Interviewer: The target is an HNH endonuclease signature motif containing protein from Actinomycetes.

Target sequence: MAKTQLQRKQGLKPGGPIKPKPPTEMQREDREAFEAGKRAIWARAGGYCEFMEEKETRYLVSDAGDRFPVFGFVRCRNEPNDAHHIIRQSQGHDHAPENLLAVCRYHHQWIHDNIAEARKLGYLSSAKRGDL

Starting binder: MKIEDFKVNIKYDKDKNLYRISFGGEEMEIIDDDNHMILISKKLMDFLEKNGISIMEFLRHILKKYPEINKLLFSLKQ

Computed backbone of the complex, before any changes:
């Protein structure tokens, strides 16, 4: 089974075939940078989503018998499907591996559905960096 | 930021089957099991918040400086 990286929508338009425009040189360069970043983070991720799932707060017992709270995080075991930008692409096309996370589709959706929490945890940069 | 001001020590606690990581007197633990759960003390979480350091920023710093922890967390096996 062959997979293509880009496919146009199958929607047909009246008036016969429509020839898609070729990408500009800047679009090609951006695409190459993104592909390089993705390769780097997939190697870094080792086959697993890089999201750290937060677990219910636990209590441990010290040697002296005191109970104290700890915060638990577990690495997601799903296969990564998407490359997520920590600094959004709307603020720049930063495809450096330091700005990318290899995430499964579920956690990529979670980040977009939980923007405030994602920022607090560091999956998104702070909003409003100097553009307002 | 004072991450580089603190000495980081990594030890394996055989009695509890976990890796103990001390960061400026604050503790993080990684349980040596199939999940490798990271346990972060409230004191360390408060330190990070006070200094404007997110949990992912902190973890990236530790993983960059200590590749053996990176292998532990991302391989999910020892």
């Amino acid at each position: 089974m062959a997979k293509t990286q880009l496919q146009r929508k199958q929607g047909l338009k009246p008036g016969g075939p429509i020839k898609p425009k070729p990408p500009t040189e800047m679009q090609r360069e951006d695409r190459e940078a993104f592909e390089a970043g993705k390769r780097a983070i997939w190697a870094r991720a080792g086959g697993y989503c890089e999201f750290m799932e937060e677990k219910e707060t636990r209590y441990l017992v010290s040697d002296a018998g005191d109970r104290f709270p700890v915060f638990g995080f577990v690495r997601c075991r799903n296969e990564p499907n998407d490359a997520h930008h920590i600094i959004r692409q709307s603020q720049g096309h930063d495809h450096a591996p330091e700005n990318l996370l290899a995430v499964c589709r579920y956690h990529h959706q979670w980040i977009h559905d939980n923007i405030a929490e994602a920022r607090k945890l560091g999956y998104l940069s702070s909003a409003k960096r100097g553009d307002l | 930021m004072k991450i580089e001001d603190f000495k980081v020590n990594i030890k394996y606690d055989k009695d509890k089957n976990l890796y103990r990581i001390s960061f400026g007197g604050e503790e993080m633990e990684i349980i040596d099991d199939d999940n490798h759960m990271i346990l972060i003390s409230k004191k360390l979480m408060d330190f990070l918040e006070k200094n404007g350091i997110s949990i992912m920023e902190f973890l990236r710093h530790i993983l960059k400086k200590y590749p053996e922890i990176n292998k532990l967390l991302f391989s999910l096996k020892q």

Designer: All structures and binding outcomes here are computational predictions, and none has been measured.

Interviewer: The first trial makes binder edits I38T and L73K. Ile38 rests against target Met52 and pairs backbones with target Phe73, while Leu73 grazes target Arg75. What happens?

Designer: The variant is predicted to bind far worse, with no reliable placement on the target. Both edits make hydrophobic side chains polar, which could weaken the interface or the fold. The starting design remains the parent.

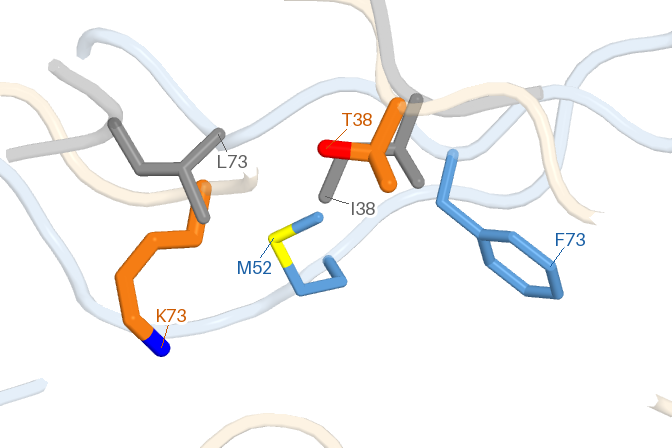
Binder edits I38T and L73K with target Met52 and Phe73, showing old side chains in gray, new ones in orange and target residues in blue. In every panel, a dashed line is a polar contact in that particular model; the text goes by what most predictions agree on, which may be fewer bonds.

Interviewer: What about I38V with I55F? Binder Ile55 lies against target Phe73 and Leu121.

Designer: This is a better predicted binder and becomes the parent. Val38 keeps the old contacts, Phe55 meets target Met52 and Phe73, and binder Lys42 gains a backbone hydrogen bond to target Pro69. The ring may fill this hydrophobic patch better, though either edit could be responsible.

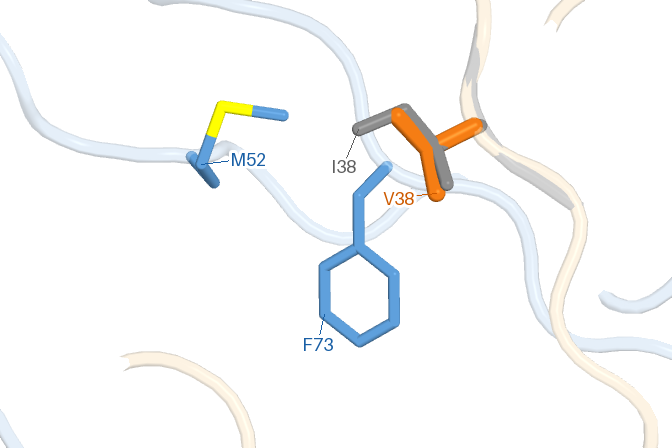
I38V beside target Met52 and Phe73.

Interviewer: Next come V38L and K42E. Val38 touches target Met52 and Phe73, and Lys42 touches target Pro69 and Phe71.

Designer: Predicted binding is about the same, so the parent stays. Leu38 preserves valine's contacts, while Glu42 keeps only target Phe71. Position 38 seems to accept several aliphatic shapes.

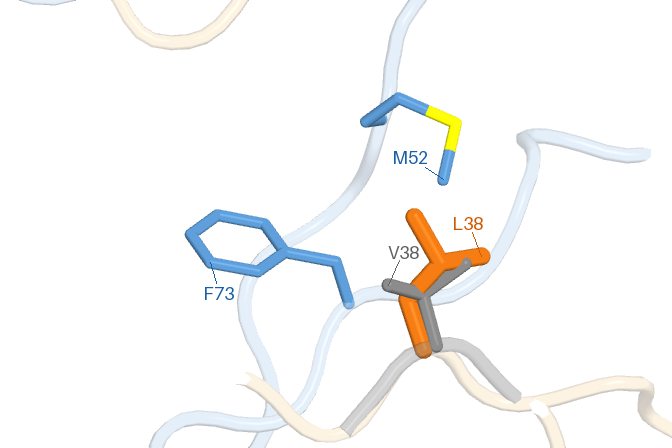
V38L with target Met52 and Phe73.

Interviewer: And N35G with R60E? Asn35 brushes target Val74 and Arg77. Arg60 hydrogen-bonds to the backbone of target Glu98 and Leu100, close to the like-charged target Arg44.

Designer: The pair is far less likely to bind, by the model. Neither new residue holds a steady contact. Glutamate might seem to suit target Arg44, but it cannot donate arginine's hydrogen bonds, which may matter more.

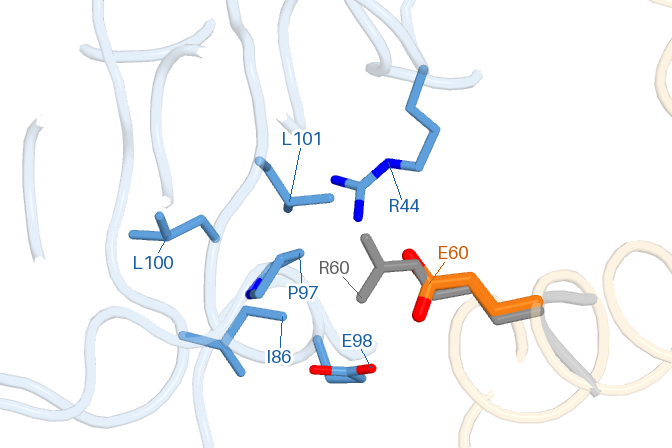
R60E near target Arg44, Glu98 and Leu100.

Interviewer: Suppose R60M comes with I40Q? Binder Ile40 pairs backbones with target Phe71 and lies against that ring and target Phe73.

Designer: The result is a much poorer predicted binder. Gln40 touches only target Val70, and Met60 just skims target Arg44 and Leu101. Binder Met37 and Lys42 lose contacts too. A polar amide probably suits the aromatic patch badly, and methionine cannot replace arginine's hydrogen bonds.

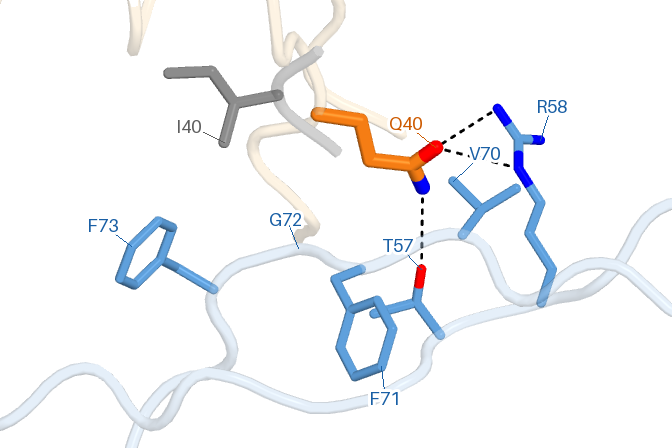
I40Q among target Val70, Phe71 and Phe73.

Interviewer: How do G52M and E57I fare? Neither original residue has a lasting target contact.

Designer: They are predicted to bind worse. The new residues make no lasting contact either, so the contacts don't explain the drop.

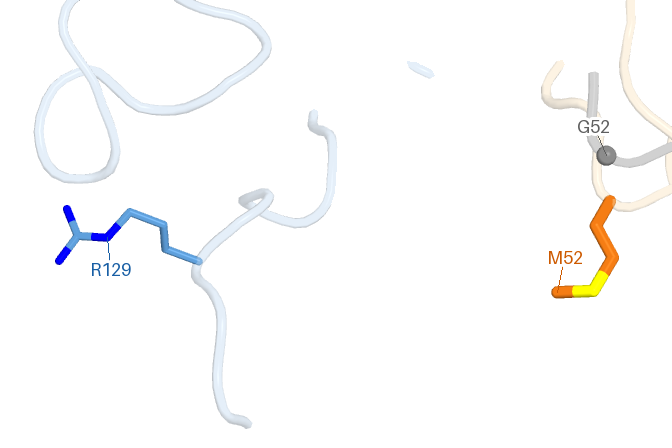
Binder edit G52M with target Arg129.

Interviewer: Then M56E and S75K. Met56 bonds to the backbone of target Leu121 and nestles against it, Gly122 and Tyr123. Ser75 has no regular partner on the target.

Designer: By the model, this variant is much less likely to bind, and its position is uncertain. Putting a charge against that largely nonpolar patch is a plausible cause, though S75K may contribute.

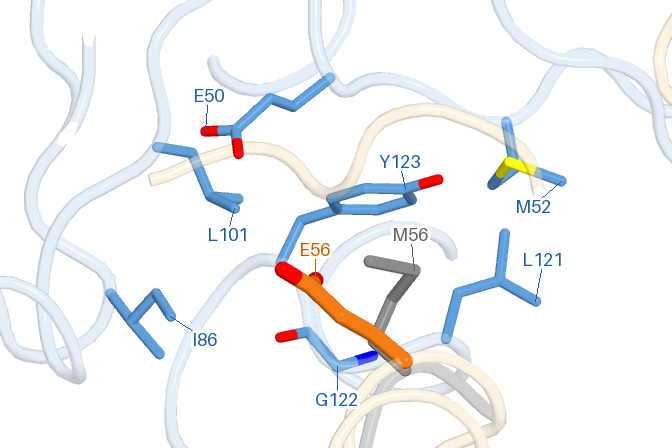
M56E, laid onto the parent's pose, near target Leu121, Gly122 and Tyr123.

Interviewer: What of L39G and S41I? Leu39 lightly touches target Arg58 and Val70 through Gly72, and Ser41 grazes target Pro69 through Phe71.

Designer: They make a far poorer predicted binder, with no dependable pose. Both sit in the binder strand that pairs with the target. Glycine may loosen it, and isoleucine may crowd it.

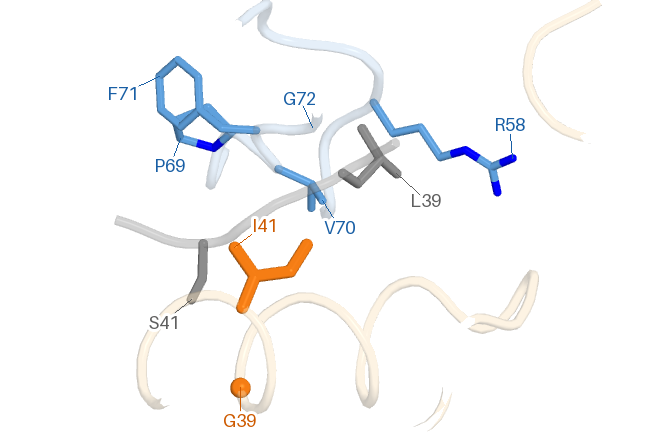
L39G and S41I along target Arg58 and Pro69 through Gly72.

Interviewer: And S41A with S75R, replacing that lightly touching serine and the one without a target partner?

Designer: The variant is predicted to bind much worse, and the model cannot settle on a complex. Such sparse original contacts offer little explanation.

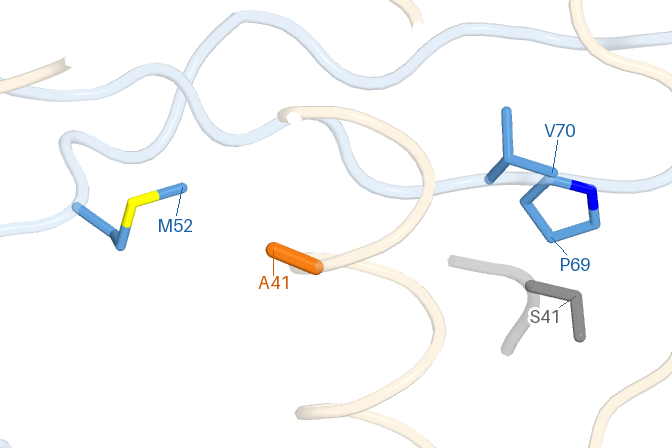
S41A, laid onto the parent's pose, with target Met52, Pro69 and Val70.

Interviewer: Now I53S and F55Y. Ile53 makes no steady target contact, while Phe55 sits against target Met52 and Phe73.

Designer: Binding is far less likely, by the model, and no trustworthy pose emerges. Tyrosine may bury a hydroxyl without a partner, or losing Ile53 may weaken the fold.

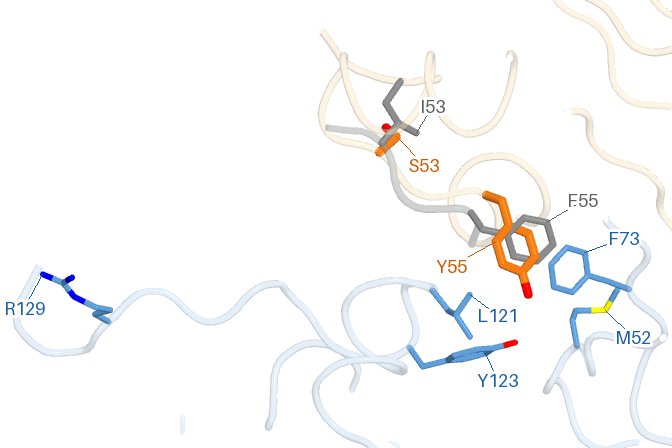
F55Y and I53S near target Met52, Phe73 and Leu121.

Interviewer: What do L39Y and I40V do? Leu39 only skims the target, whereas Ile40 contacts target Phe71 and Phe73.

Designer: This design is predicted to bind better and takes over as parent. Tyr39 hydrogen-bonds to target Glu56 and Arg58 and lies across Val70 and Gly72. Val40 keeps the backbone pairing and the contact with target Phe73. Tyrosine plausibly suits this mixed surface by offering both a ring and a polar tip, though its effect is not isolated.

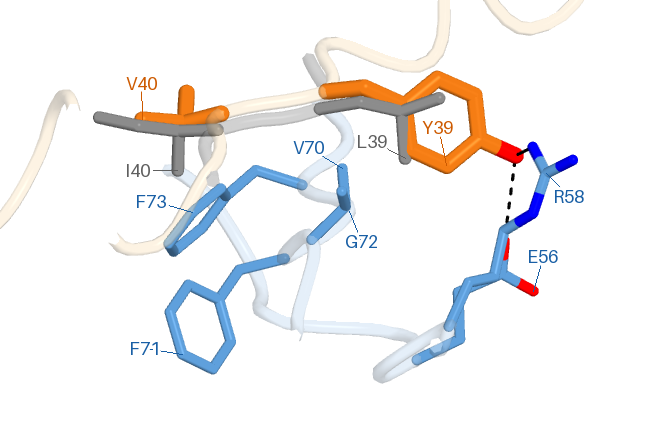
L39Y and I40V with target Glu56, Arg58 and Val70 through Phe73.

Interviewer: Next is Y39F with R60E. Tyr39 makes those hydrogen bonds, and Arg60 in this parent is simply near target Arg44.

Designer: That gives a poorer predicted binder. Phe39 keeps the packing without the hydrogen bonds, Glu60 has no stable contact, and binder Val38 loses target Met52. The hydroxyl may matter, but R60E could also account for the drop.

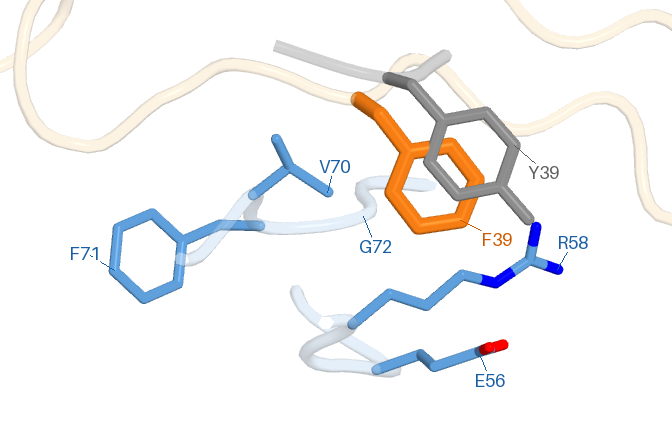
Y39F beside target Glu56, Arg58 and Val70.

Interviewer: How about S54T and L76P, both in binder loops? Ser54 brushes target Lys120 through Gly122, and Leu76 leans on target Tyr48 and Arg77.

Designer: The variant is more likely to bind, by the model, and is the new parent. Thr54 settles against target Leu121 and Gly122, Pro76 keeps target Tyr48, and binder Arg60 regains its hydrogen bond to target Leu100. The added methyl may improve packing, and proline may stiffen its loop.

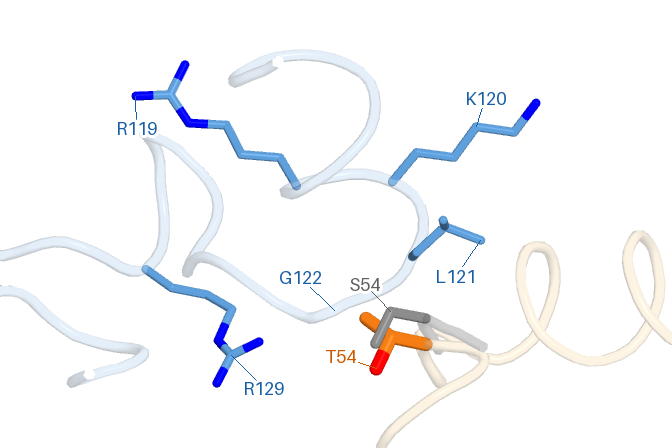
S54T near target Lys120, Leu121 and Gly122.

Interviewer: And N35R with F55V? Asn35 grazes target Val74 and Arg77, and Phe55 covers target Met52 and Phe73.

Designer: It is predicted to bind worse. Arg35 only brushes target Lys55 and Val74, while Val55 trades both partners for target Leu121. Valine is probably too small to span the patch.

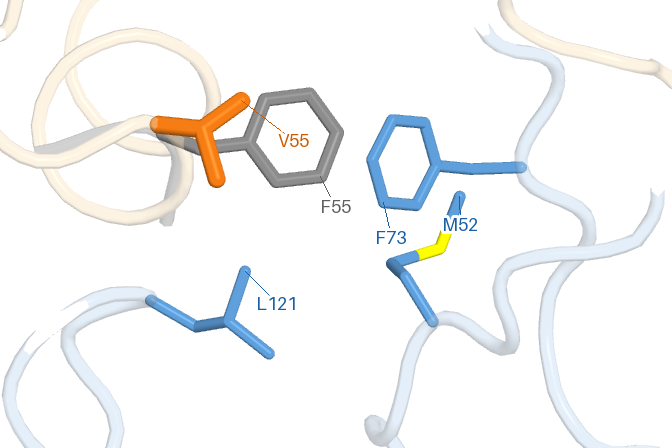
F55V with target Met52, Phe73 and Leu121.

Interviewer: Then M37I and S41A. Met37 stretches over target Lys55 and Gly72 through Val74, and Ser41 skims target Pro69 through Phe71.

Designer: This is a much poorer predicted binder, despite a new salt bridge from binder Lys64 to target Glu98. Ile37 keeps only target Gly72 and Val74, and Ala41 loses target Phe71. Branched isoleucine may lack methionine's reach, though S41A could share the blame.

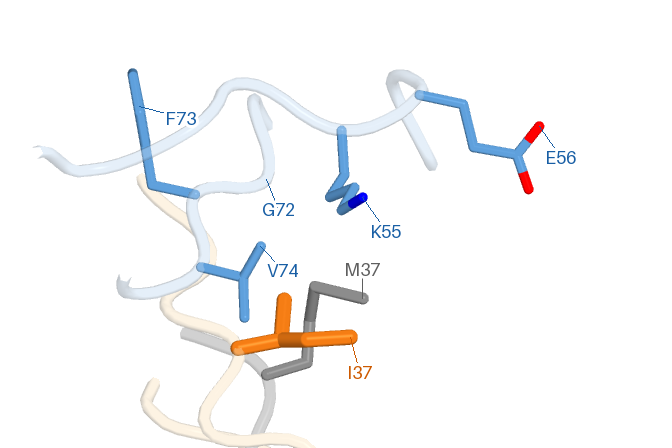
M37I among target Lys55, Gly72, Phe73 and Val74.

Interviewer: What if S41A accompanies K77P? Binder Lys77 has no consistent target contact.

Designer: The design is less likely to bind, by the model. Pro77 meets target Arg77, but Ala41 again loses target Phe71, binder Met37 loses target Lys55, and Arg60's hydrogen bonds disappear. Every variant with S41A fares worse, which suggests the serine matters, although that edit never appears alone.

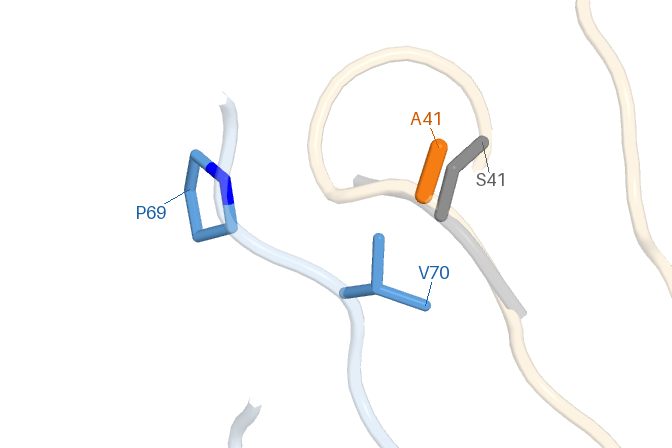
S41A beside target Pro69 and Val70.

Interviewer: And N35W with L59D? Asn35 lightly contacts target Val74 and Arg77, and Leu59 presses against target Met52.

Designer: The variant is predicted to bind far worse and has no convincing placement. Aspartate likely puts a charge into hydrophobic packing, and tryptophan's bulk may add to the cost.

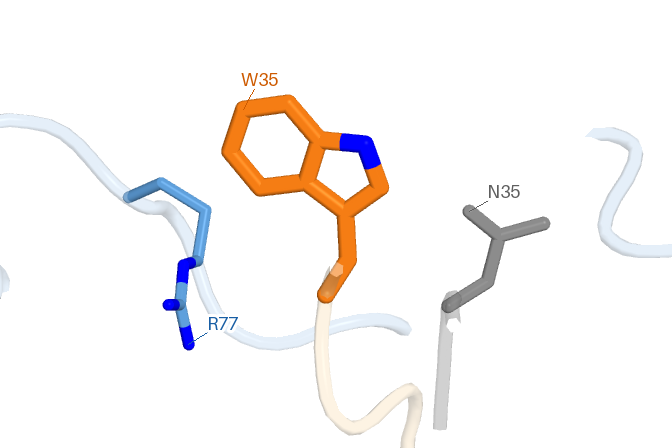
N35W near target Arg77.

Interviewer: Which design is best overall?

Designer: The one carrying I38V, L39Y, I40V, S54T, I55F and L76P. It is predicted to bind far better than the start, with a confidently modelled interface.

Final binder: MKIEDFKVNIKYDKDKNLYRISFGGEEMEIIDDDNHMVYVSKKLMDFLEKNGITFMEFLRHILKKYPEINKLLFSPKQ

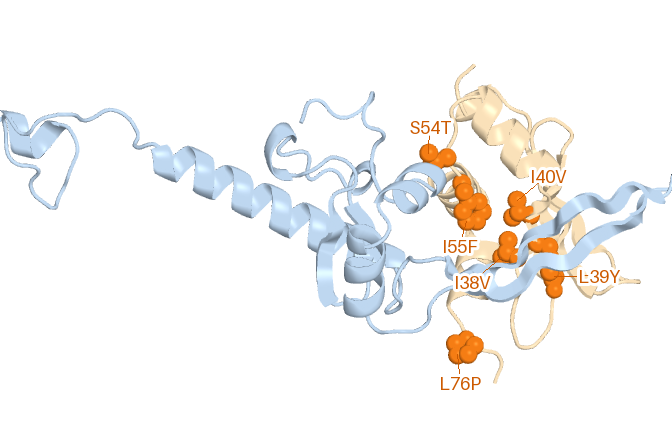
The final complex, with the target pale blue, the binder pale orange and side chains that differ from the start as orange spheres.

Interviewer: What does this target want from a binder?

Designer: The predictions favor a strand whose Val38 and Val40 pair backbones with target Phe73 and Phe71. They favor aliphatic side chains there, flexible methionine at 37, serine at 41, and tyrosine at 39 reaching toward target Glu56 and Arg58.

On the binder's helix, they favor Phe55 and Leu59 against target Met52, Met56 against target Leu121 through Tyr123, and Arg60 donating hydrogen bonds to the backbone of target Glu98 and Leu100. In the loops, Thr54 meets target Leu121 and Pro76 meets target Tyr48.

They disfavor polar or charged side chains at binder positions 38, 40, 56 and 59, glycine at 39, valine or tyrosine at 55, and replacing Arg60. Because the edits come in pairs, each single-position preference remains an inference.